# Reading a nanobody interface on acyl carrier protein

The target is acyl carrier protein: MSDTADRVKKIVVEHLGVEADKVTEEASFIDDLGADSLDIVELVMAFEEEFGVEIPDDAAEKISTVSDAIKYIDENKG

The starting nanobody, numbered straight along its chain: QVQLVESGGGLVQAGGSLRLSCAASGSDSSFRIVGWYRQAPGKQRELVAAIDSYGRTFYADSVKGRFTLSRDNAKNTVYLQMNSLKPEDTAVYYCNVRSEDEYWGQGTQVTVSS

Modelled complex:
Amino acid sequence: MSDTADRVKKIVVEHLGVEADKVTEEASFIDDLGADSLDIVELVMAFEEEFGVEIPDDAAEKISTVSDAIKYIDENKG
Amino acid sequence: QVQLVESGGGLVQAGGSLRLSCAASGSDSSFRIVGWYRQAPGKQRELVAAIDSYGRTFYADSVKGRFTLSRDNAKNTVYLQMNSLKPEDTAVYYCNVRSEDEYWGQGTQVTVSS
Repeated sequence: MSDTADRVKKIVVEHLGVEADKVTEEASFIDDLGADSLDIVELVMAFEEEFGVEIPDDAAEKISTVSDAIKYIDENKG
Repeated sequence: QVQLVESGGGLVQAGGSLRLSCAASGSDSSFRIVGWYRQAPGKQRELVAAIDSYGRTFYADSVKGRFTLSRDNAKNTVYLQMNSLKPEDTAVYYCNVRSEDEYWGQGTQVTVSS
């Protein structure tokens, strides 16, 4: 598991209160992990702080799965 | 037990400003995140802006640069400053506060006339 993936998973577990083994890369925040729109915004804010990236709201709207988040972060960090 | 009091809505001309407030009171008024949603007639409720316990903010593209969130921790109040208002900002605005539990305000009407 990549460093980005490990750090993303930790943040998701902490913010959504889900079991770590449920946070697979294919997991949908809404459908599989029970997040709503504000949960996703909270996660995105945590990702921005952790990785030092900016995630505009149009990009945040497209982040639906754990892998979407990982991909965006990898593409947008330095 | 948390009670939310929303205020600051009303009628304003396009280009004008309003400041909404969401005051939390009760036994546990600490929040993890506060969101402002709005719902125009015939539309889905949409998240407009959010502020977390560290003061980090999110804004929907449609309001970025025009709306500003801030908070007053002493009053457990979150403010949404809405500038350069447009008729398309007309909606009922709802405060959603999340701590251990989720709380919604009753909604405050904002009407922007052209």

Every structure and every binding effect described here is computed, not measured; the effects are plausible, but they remain predictions.

## CDR2 and its neighbour CDR1

Trial 1 makes two replacements in the nanobody's CDR2, Ala50Val/Phe58Met. Predicted binding is weaker than for the parent sequence, which here is the starting nanobody, so neither replacement is kept. In the parent, Phe58 lies against Val41 and Asp57 of the target, while little Ala50 only grazes Leu38 and Val41. With both changed, the prediction no longer settles on a trustworthy placement, so there are no new contacts to read. Methionine is greasy but not aromatic, and valine is bulkier than alanine; either could be the trouble, and the pair cannot tell us which.

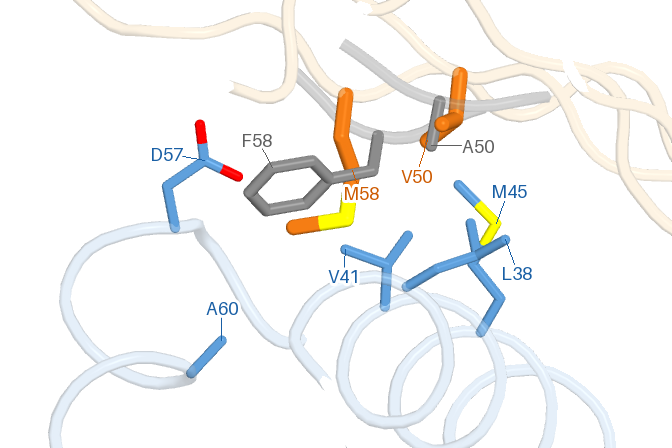
Phe58Met and Ala50Val in close-up, old side chains gray, new ones orange, with target residues Leu38, Val41, Met45, Asp57 and Ala60 in blue. These views use one predicted model apiece and draw its polar contacts as dashes; only those that persist from model to model count as bonds in the text.

Trial 2 pairs a CDR1 position with a CDR2 position: Arg32Lys/Tyr59Leu. Predicted affinity is lower, and the parent sequence stands. Binder Arg32 forms a salt bridge with target Glu42 and lies along it; Tyr59 has only a slight contact with Asp57. The variant has no reliable pose. Lysine keeps the positive charge, so lost charge is an unlikely explanation. Replacing tyrosine with a purely greasy leucine may matter more, but no trial separates the two.

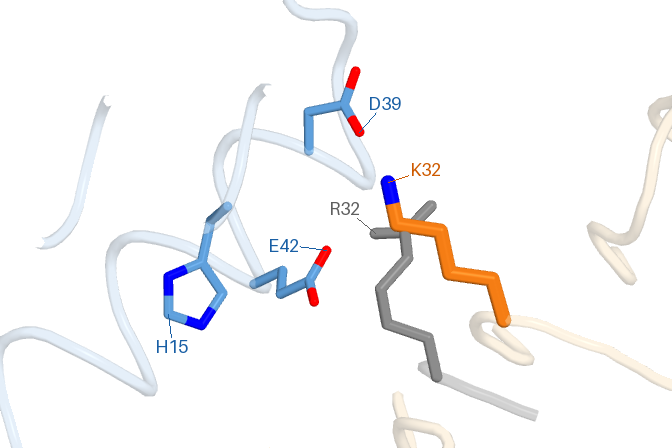
Arg32Lys in close-up, with target residues His15, Asp39 and Glu42.

Trial 3 returns to CDR2 with a single replacement, Phe58Arg. Predicted binding is about the same, so the parent sequence keeps its phenylalanine. The contacts, however, are quite different. Arg58 still lies against Val41 and now reaches Met45; it also forms salt bridges with Glu48 and Asp57 and a hydrogen bond to the backbone of Ile55. A plausible reading is that new charge pairing makes up for the lost aromatic ring.

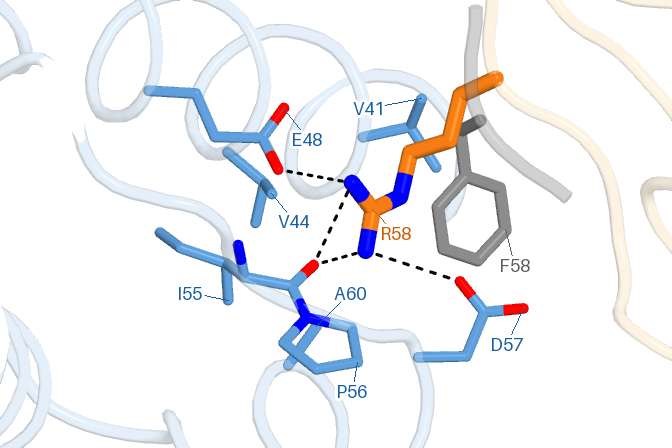
Phe58Arg in close-up, with target residues Val41, Val44, Glu48, Ile55, Pro56, Asp57 and Ala60.

## Charged positions in CDR3 and CDR2

Trial 4 moves to CDR3 with Arg98Asn. Predicted affinity drops, and the replacement is not carried forward. Arg98 bridges two target acids, Asp36 and Asp39, and rests on Leu38 between them. No dependable pose emerges for the asparagine version. Asparagine is polar but uncharged, so it cannot form either salt bridge, which probably accounts for at least part of the loss.

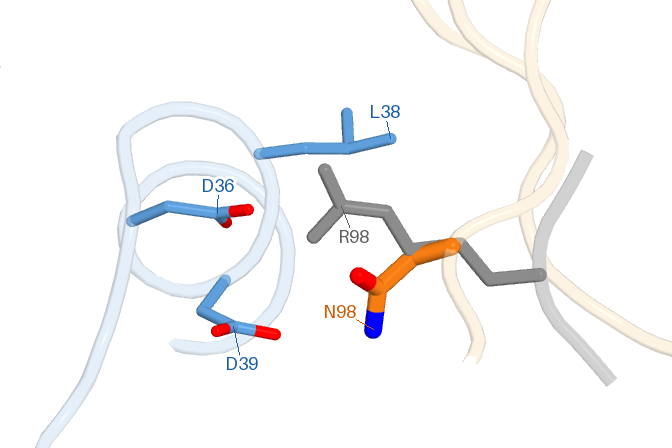
Arg98Asn, the variant laid onto the earlier design's pose, with target residues Asp36, Leu38 and Asp39.

Trial 5 changes two arginines at once, Arg32Asn in CDR1 and Arg56Lys in CDR2. There is next to no change in predicted binding, and the parent sequence is retained. Asn32 merely brushes Glu42, and the salt bridge there is gone. Lys56 stays against Met45, gives up the old hydrogen bond to that residue's backbone, and gains a salt bridge with Glu48. Framework Tyr37 also picks up a hydrogen bond to the backbone of Leu38. Perhaps one salt bridge gained offsets one lost, though the pair hides each replacement's own effect.

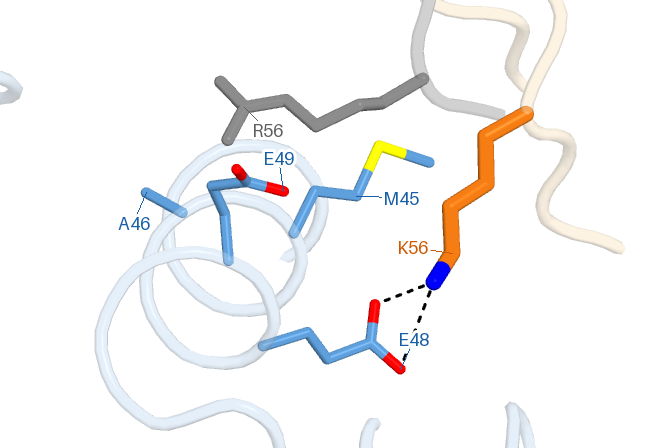
Arg56Lys in close-up, with target residues Met45, Ala46, Glu48 and Glu49.

Trial 6 makes one CDR3 replacement, Glu102Leu. The prediction is for weaker binding, so Glu102 remains in the parent. That is worth a pause, because Glu102 sits near target Asp36, negative beside negative, and leucine removes the clash of charge. Yet the variant finds no convincing pose. Relieving repulsion is evidently not enough here; a large greasy side chain may suit this polar neighbourhood poorly.

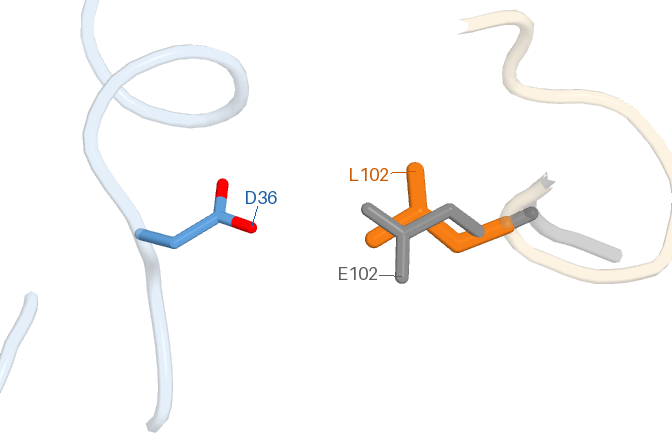
Glu102Leu, the variant laid onto the earlier design's pose, with target residue Asp36.

Trial 7 places two aromatics, Ile33Trp in CDR1 and Arg56Phe in CDR2. Predicted binding is much weaker, and both replacements are dropped. Ile33 nestles against Leu38 and Glu42, while Arg56 touches Met45 and hydrogen-bonds to its backbone. The variant's placement cannot be trusted, so the new contacts are unknown. Tryptophan is far larger than isoleucine, and phenylalanine has no charge to offer the nearby acids; both are possible causes, and the trial cannot apportion them.

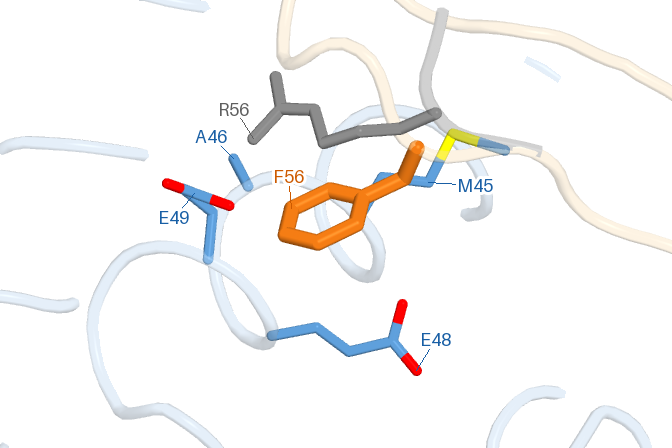
Arg56Phe, the variant laid onto the earlier design's pose, with target residues Met45, Ala46, Glu48 and Glu49.

## The edge of CDR2 and the CDR3 loop

Trial 8 replaces one CDR2 residue, Tyr54Asn. This time predicted affinity is higher, and Asn54 joins the parent sequence. Tyr54 has no lasting contact with the target; Asn54 comes just within reach of Glu49. Tyr37 again gains its hydrogen bond to the backbone of Leu38. A small polar side chain may simply be more at home beside an acid than a bulky ring, but contacts this slight do not fully explain the gain.

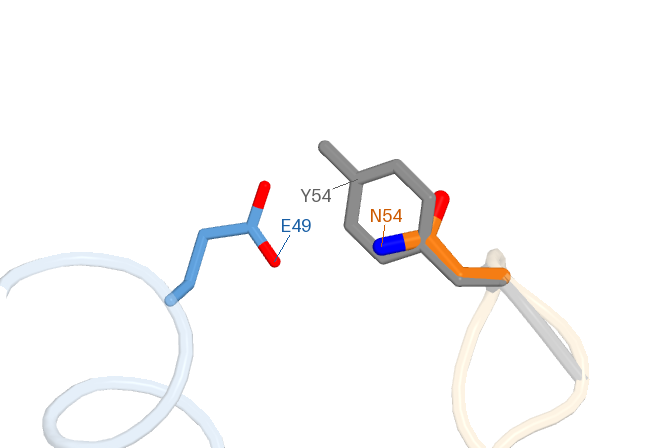
Tyr54Asn, the old binder laid onto the new pose, with target residue Glu49.

Trial 9 tests CDR3 again with Arg98Lys. Predicted binding hardly moves, so this parent keeps Arg98. Lys98 holds both salt bridges, to Asp36 and Asp39, stays on Leu38 and also lies against Asp39. Elsewhere, the hydrogen bond from Tyr59's backbone to Asp57 disappears, and binder Asp61 comes close to that same acid. Since both side chains are long and positive, the near-tie makes chemical sense.

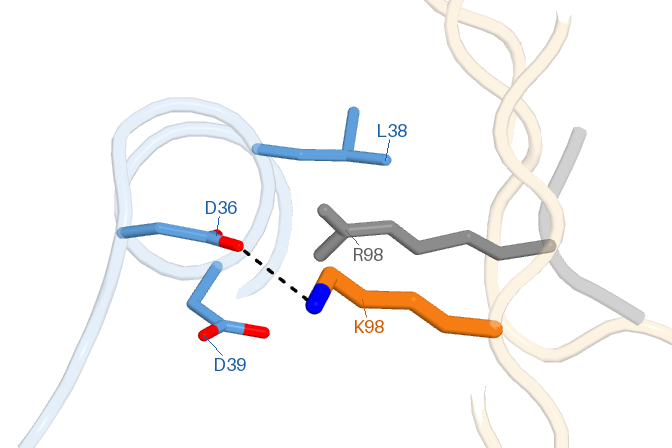
Arg98Lys in close-up, with target residues Asp36, Leu38 and Asp39.

Trial 10 is a conservative CDR3 replacement, Glu100Asp. Predicted affinity is essentially unchanged, and Glu100 stays. Neither side chain has a steady contact with the target, and both are negative. With the charge preserved and nothing touched, a flat result is easy to accept.

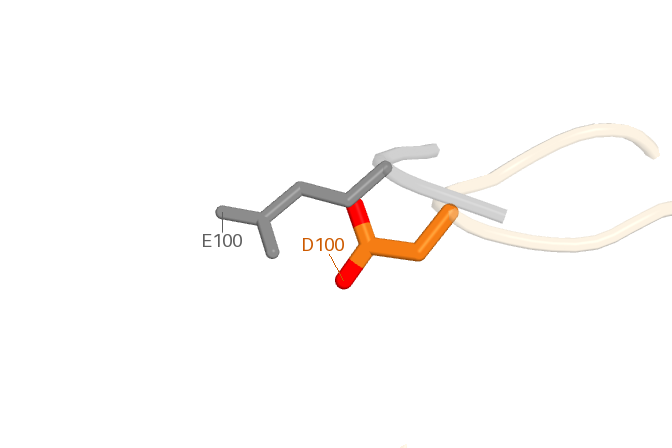
Glu100Asp in close-up; no target residue is close enough to be drawn.

Trial 11 revisits CDR2 with Phe58Thr. Predicted binding is much weaker, and the parent sequence keeps Phe58. The phenylalanine rests on Val41 and Asp57, and the threonine variant yields no pose worth trusting. Compare the arginine of trial 3, which roughly held its ground. Threonine is small and uncharged, so it likely offers neither the ring's greasy surface nor arginine's reach and charge.

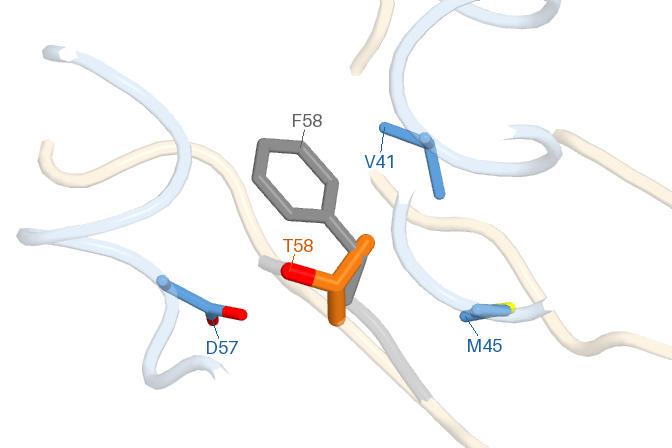
Phe58Thr, the variant laid onto the earlier design's pose, with target residues Val41, Met45 and Asp57.

Trial 12 combines Thr57Asn in CDR2 with Asn96Ser in CDR3. Predicted affinity is lower, and neither replacement is adopted. The direct contacts are faint before and after: residue 57 keeps a light touch on Met45 but loses one on Asp57, and residue 96 still just meets Leu38. The hydrogen bond from Tyr59's backbone to Asp57 vanishes too, but it also vanishes in trial 9 without a clear penalty. The contacts, then, leave this result unexplained.

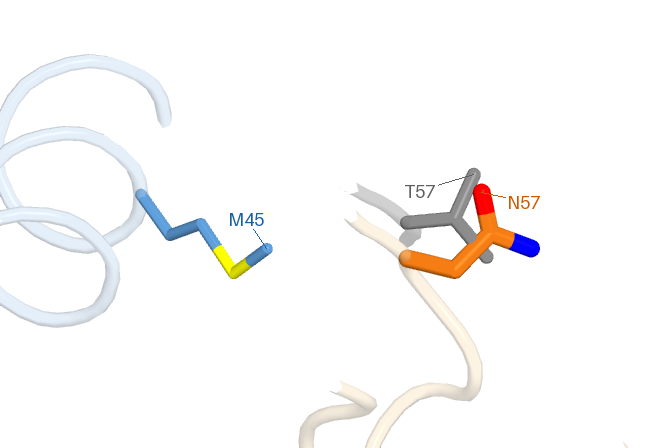
Thr57Asn in close-up, with target residue Met45.

## Around Met45, Glu49 and Asp36

Trial 13 joins Asp52Asn in CDR2 to Arg98Lys in CDR3. Predicted binding is stronger, and both replacements enter the parent sequence. Residue 52 lies against Met45 either way, and Lys98 keeps its bridges to Asp36 and Asp39. Ile33 now also meets Val41, and Asn96 settles onto Leu38. On this same parent, Arg98Lys alone makes little difference, which points towards Asn52, at least alongside Lys98. Losing a negative charge close to the target's acids is a reasonable explanation.

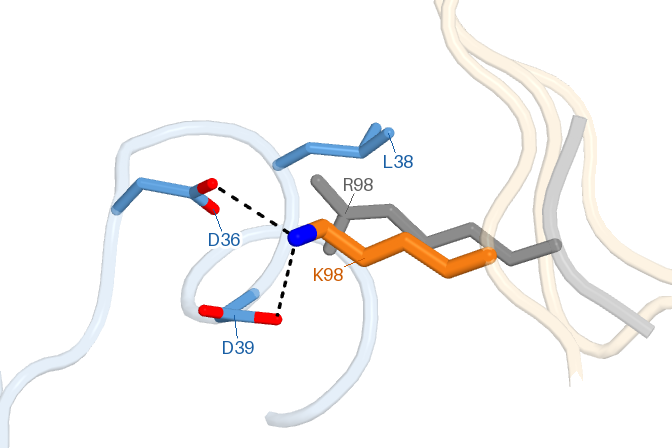
Arg98Lys in close-up, with target residues Asp36, Leu38 and Asp39.

Trial 14 puts two greasy, branched side chains into CDR2, Ala50Ile/Asn52Val. Predicted affinity falls sharply, and the parent is unchanged. Ala50 lightly touches Leu38, Val41 and Met45, with Asn52 against Met45. The variant gives no reliable pose. Extra bulk at 50 or lost polarity at 52 could be to blame; the pair does not say which.

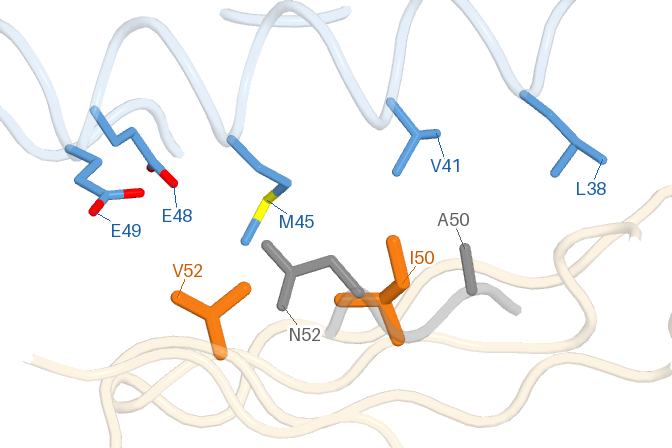
Ala50Ile and Asn52Val in close-up, with target residues Leu38, Val41, Met45, Glu48 and Glu49.

Trial 15 replaces the newer CDR2 asparagine, Asn54Phe. Predicted binding is weaker, so Asn54 stays. In this parent Asn54 hydrogen-bonds with Glu49; Phe54 does no more than skim it. A phenylalanine side chain cannot form that hydrogen bond, which probably contributes to the loss.

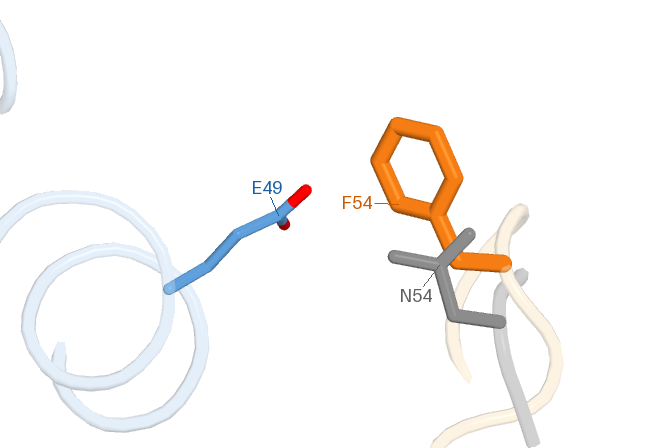
Asn54Phe in close-up, with target residue Glu49.

Trial 16 changes two CDR3 acids, Glu100Asp/Glu102Ser. Predicted affinity is higher, and both replacements are carried forward. Residue 100 makes no steady contact before or after. Ser102 makes none either, but Glu102's negative charge no longer faces Asp36. Ile33 loses its contact with Val41, so the gain does not come from added contacts there. Relief of repulsion is the likeliest reading, with a small polar serine tolerated where leucine was not. Glu100Asp was neutral in an earlier parent, though Glu102Ser is never tested alone.

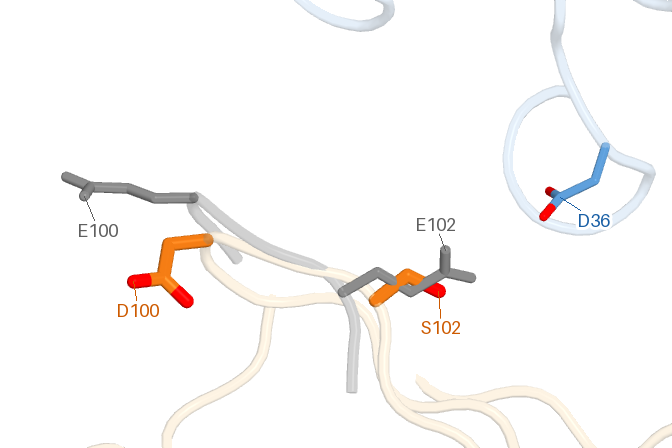
Glu102Ser and Glu100Asp in close-up, with target residue Asp36.

## Leu38, Glu42 and the CDR2 asparagines

Trial 17 makes a single CDR1 replacement, Ile33Thr. Predicted binding is much weaker, and Ile33 remains. Thr33 actually gains a hydrogen bond with Glu42 and still lies against it, but contact with Leu38 is lost. Neighbouring Arg32 loses its salt bridge and its contact with Glu42, and Tyr37 loses its hydrogen bond to Leu38's backbone. Threonine is smaller and more polar than isoleucine, so one new hydrogen bond seems a poor trade for the greasy contact.

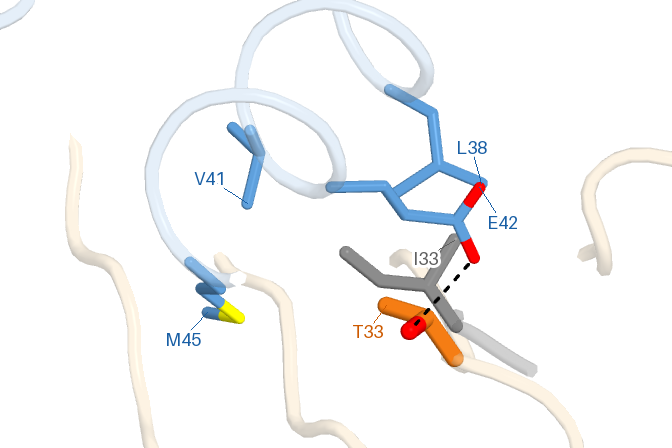
Ile33Thr in close-up, with target residues Leu38, Val41, Glu42 and Met45.

Trial 18 makes two CDR2 replacements, Asn52Asp/Asn54Tyr. Predicted affinity is far lower, and the parent sequence keeps both asparagines. Asp52 still rests on Met45, but Tyr54 has no steady contact, so the hydrogen bond with Glu49 is gone. Arg56 loses its salt bridges with Glu48 and Asp57 and shifts its hydrogen bond from Ile55's backbone to Met45's. Arg32 gains a bridge to Asp39, without rescuing the prediction. An added negative charge among target acids is a likely part of the problem, but the two replacements cannot be separated.

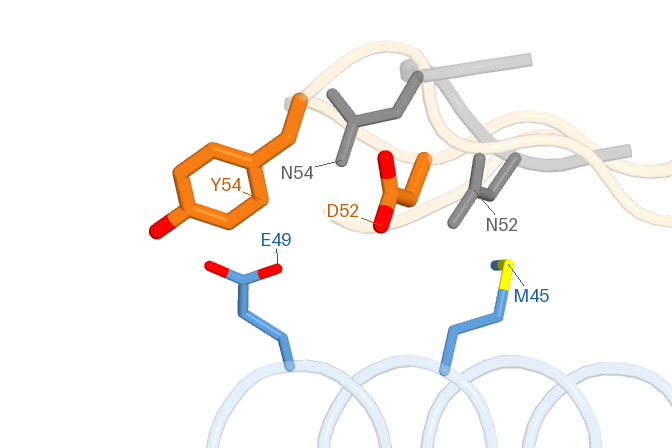
Asn52Asp and Asn54Tyr in close-up, with target residues Met45 and Glu49.

## The complete interface

The best design overall is the parent sequence left standing, with Asn52, Asn54, Lys98, Asp100 and Ser102: QVQLVESGGGLVQAGGSLRLSCAASGSDSSFRIVGWYRQAPGKQRELVAAINSNGRTFYADSVKGRFTLSRDNAKNTVYLQMNSLKPEDTAVYYCNVKSDDSYWGQGTQVTVSS

Its predicted affinity is far higher than the starting nanobody's, although confidence in the modelled interface is only moderate.

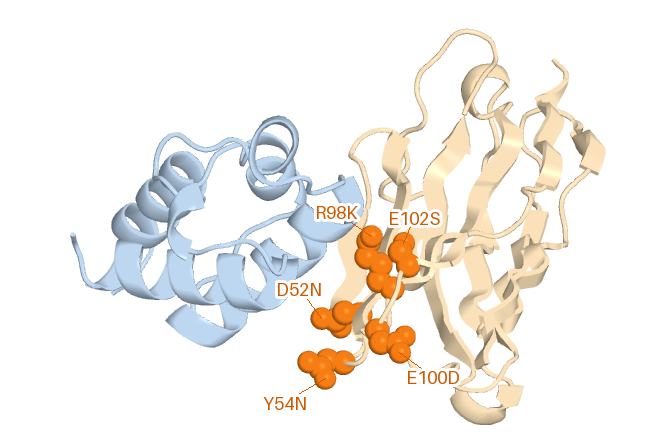
The whole final complex, target pale blue and binder pale orange, with the side chains that differ from the start as orange spheres.

## What this target wants from a binder

This site is a greasy strip, with Leu38, Val41 and Met45, edged by acids. The predictions favor a binder that matches both features. At position 33 they favor isoleucine against Leu38; threonine does badly alone, and tryptophan fails in a pair. At 58 they favor phenylalanine, with arginine a near-equal, while small threonine is a poor choice.

Position 98 calls for a long positive side chain, lysine or arginine, to bridge Asp36 and Asp39. A positive residue at 56 also looks useful near Glu48, though it was only changed alongside others. Position 32 is less clear: its salt bridge with Glu42 looks helpful, yet a pair that gives it up breaks even.

Beside the acids, the predictions favor small, neutral, polar side chains: asparagine at 54, probably asparagine at 52, and probably serine at 102. What to avoid is extra negative charge facing the target's acids, and large greasy groups at 54 and 102. Greasier, bulkier residues at 50 are also suspect, though they were tried only in pairs.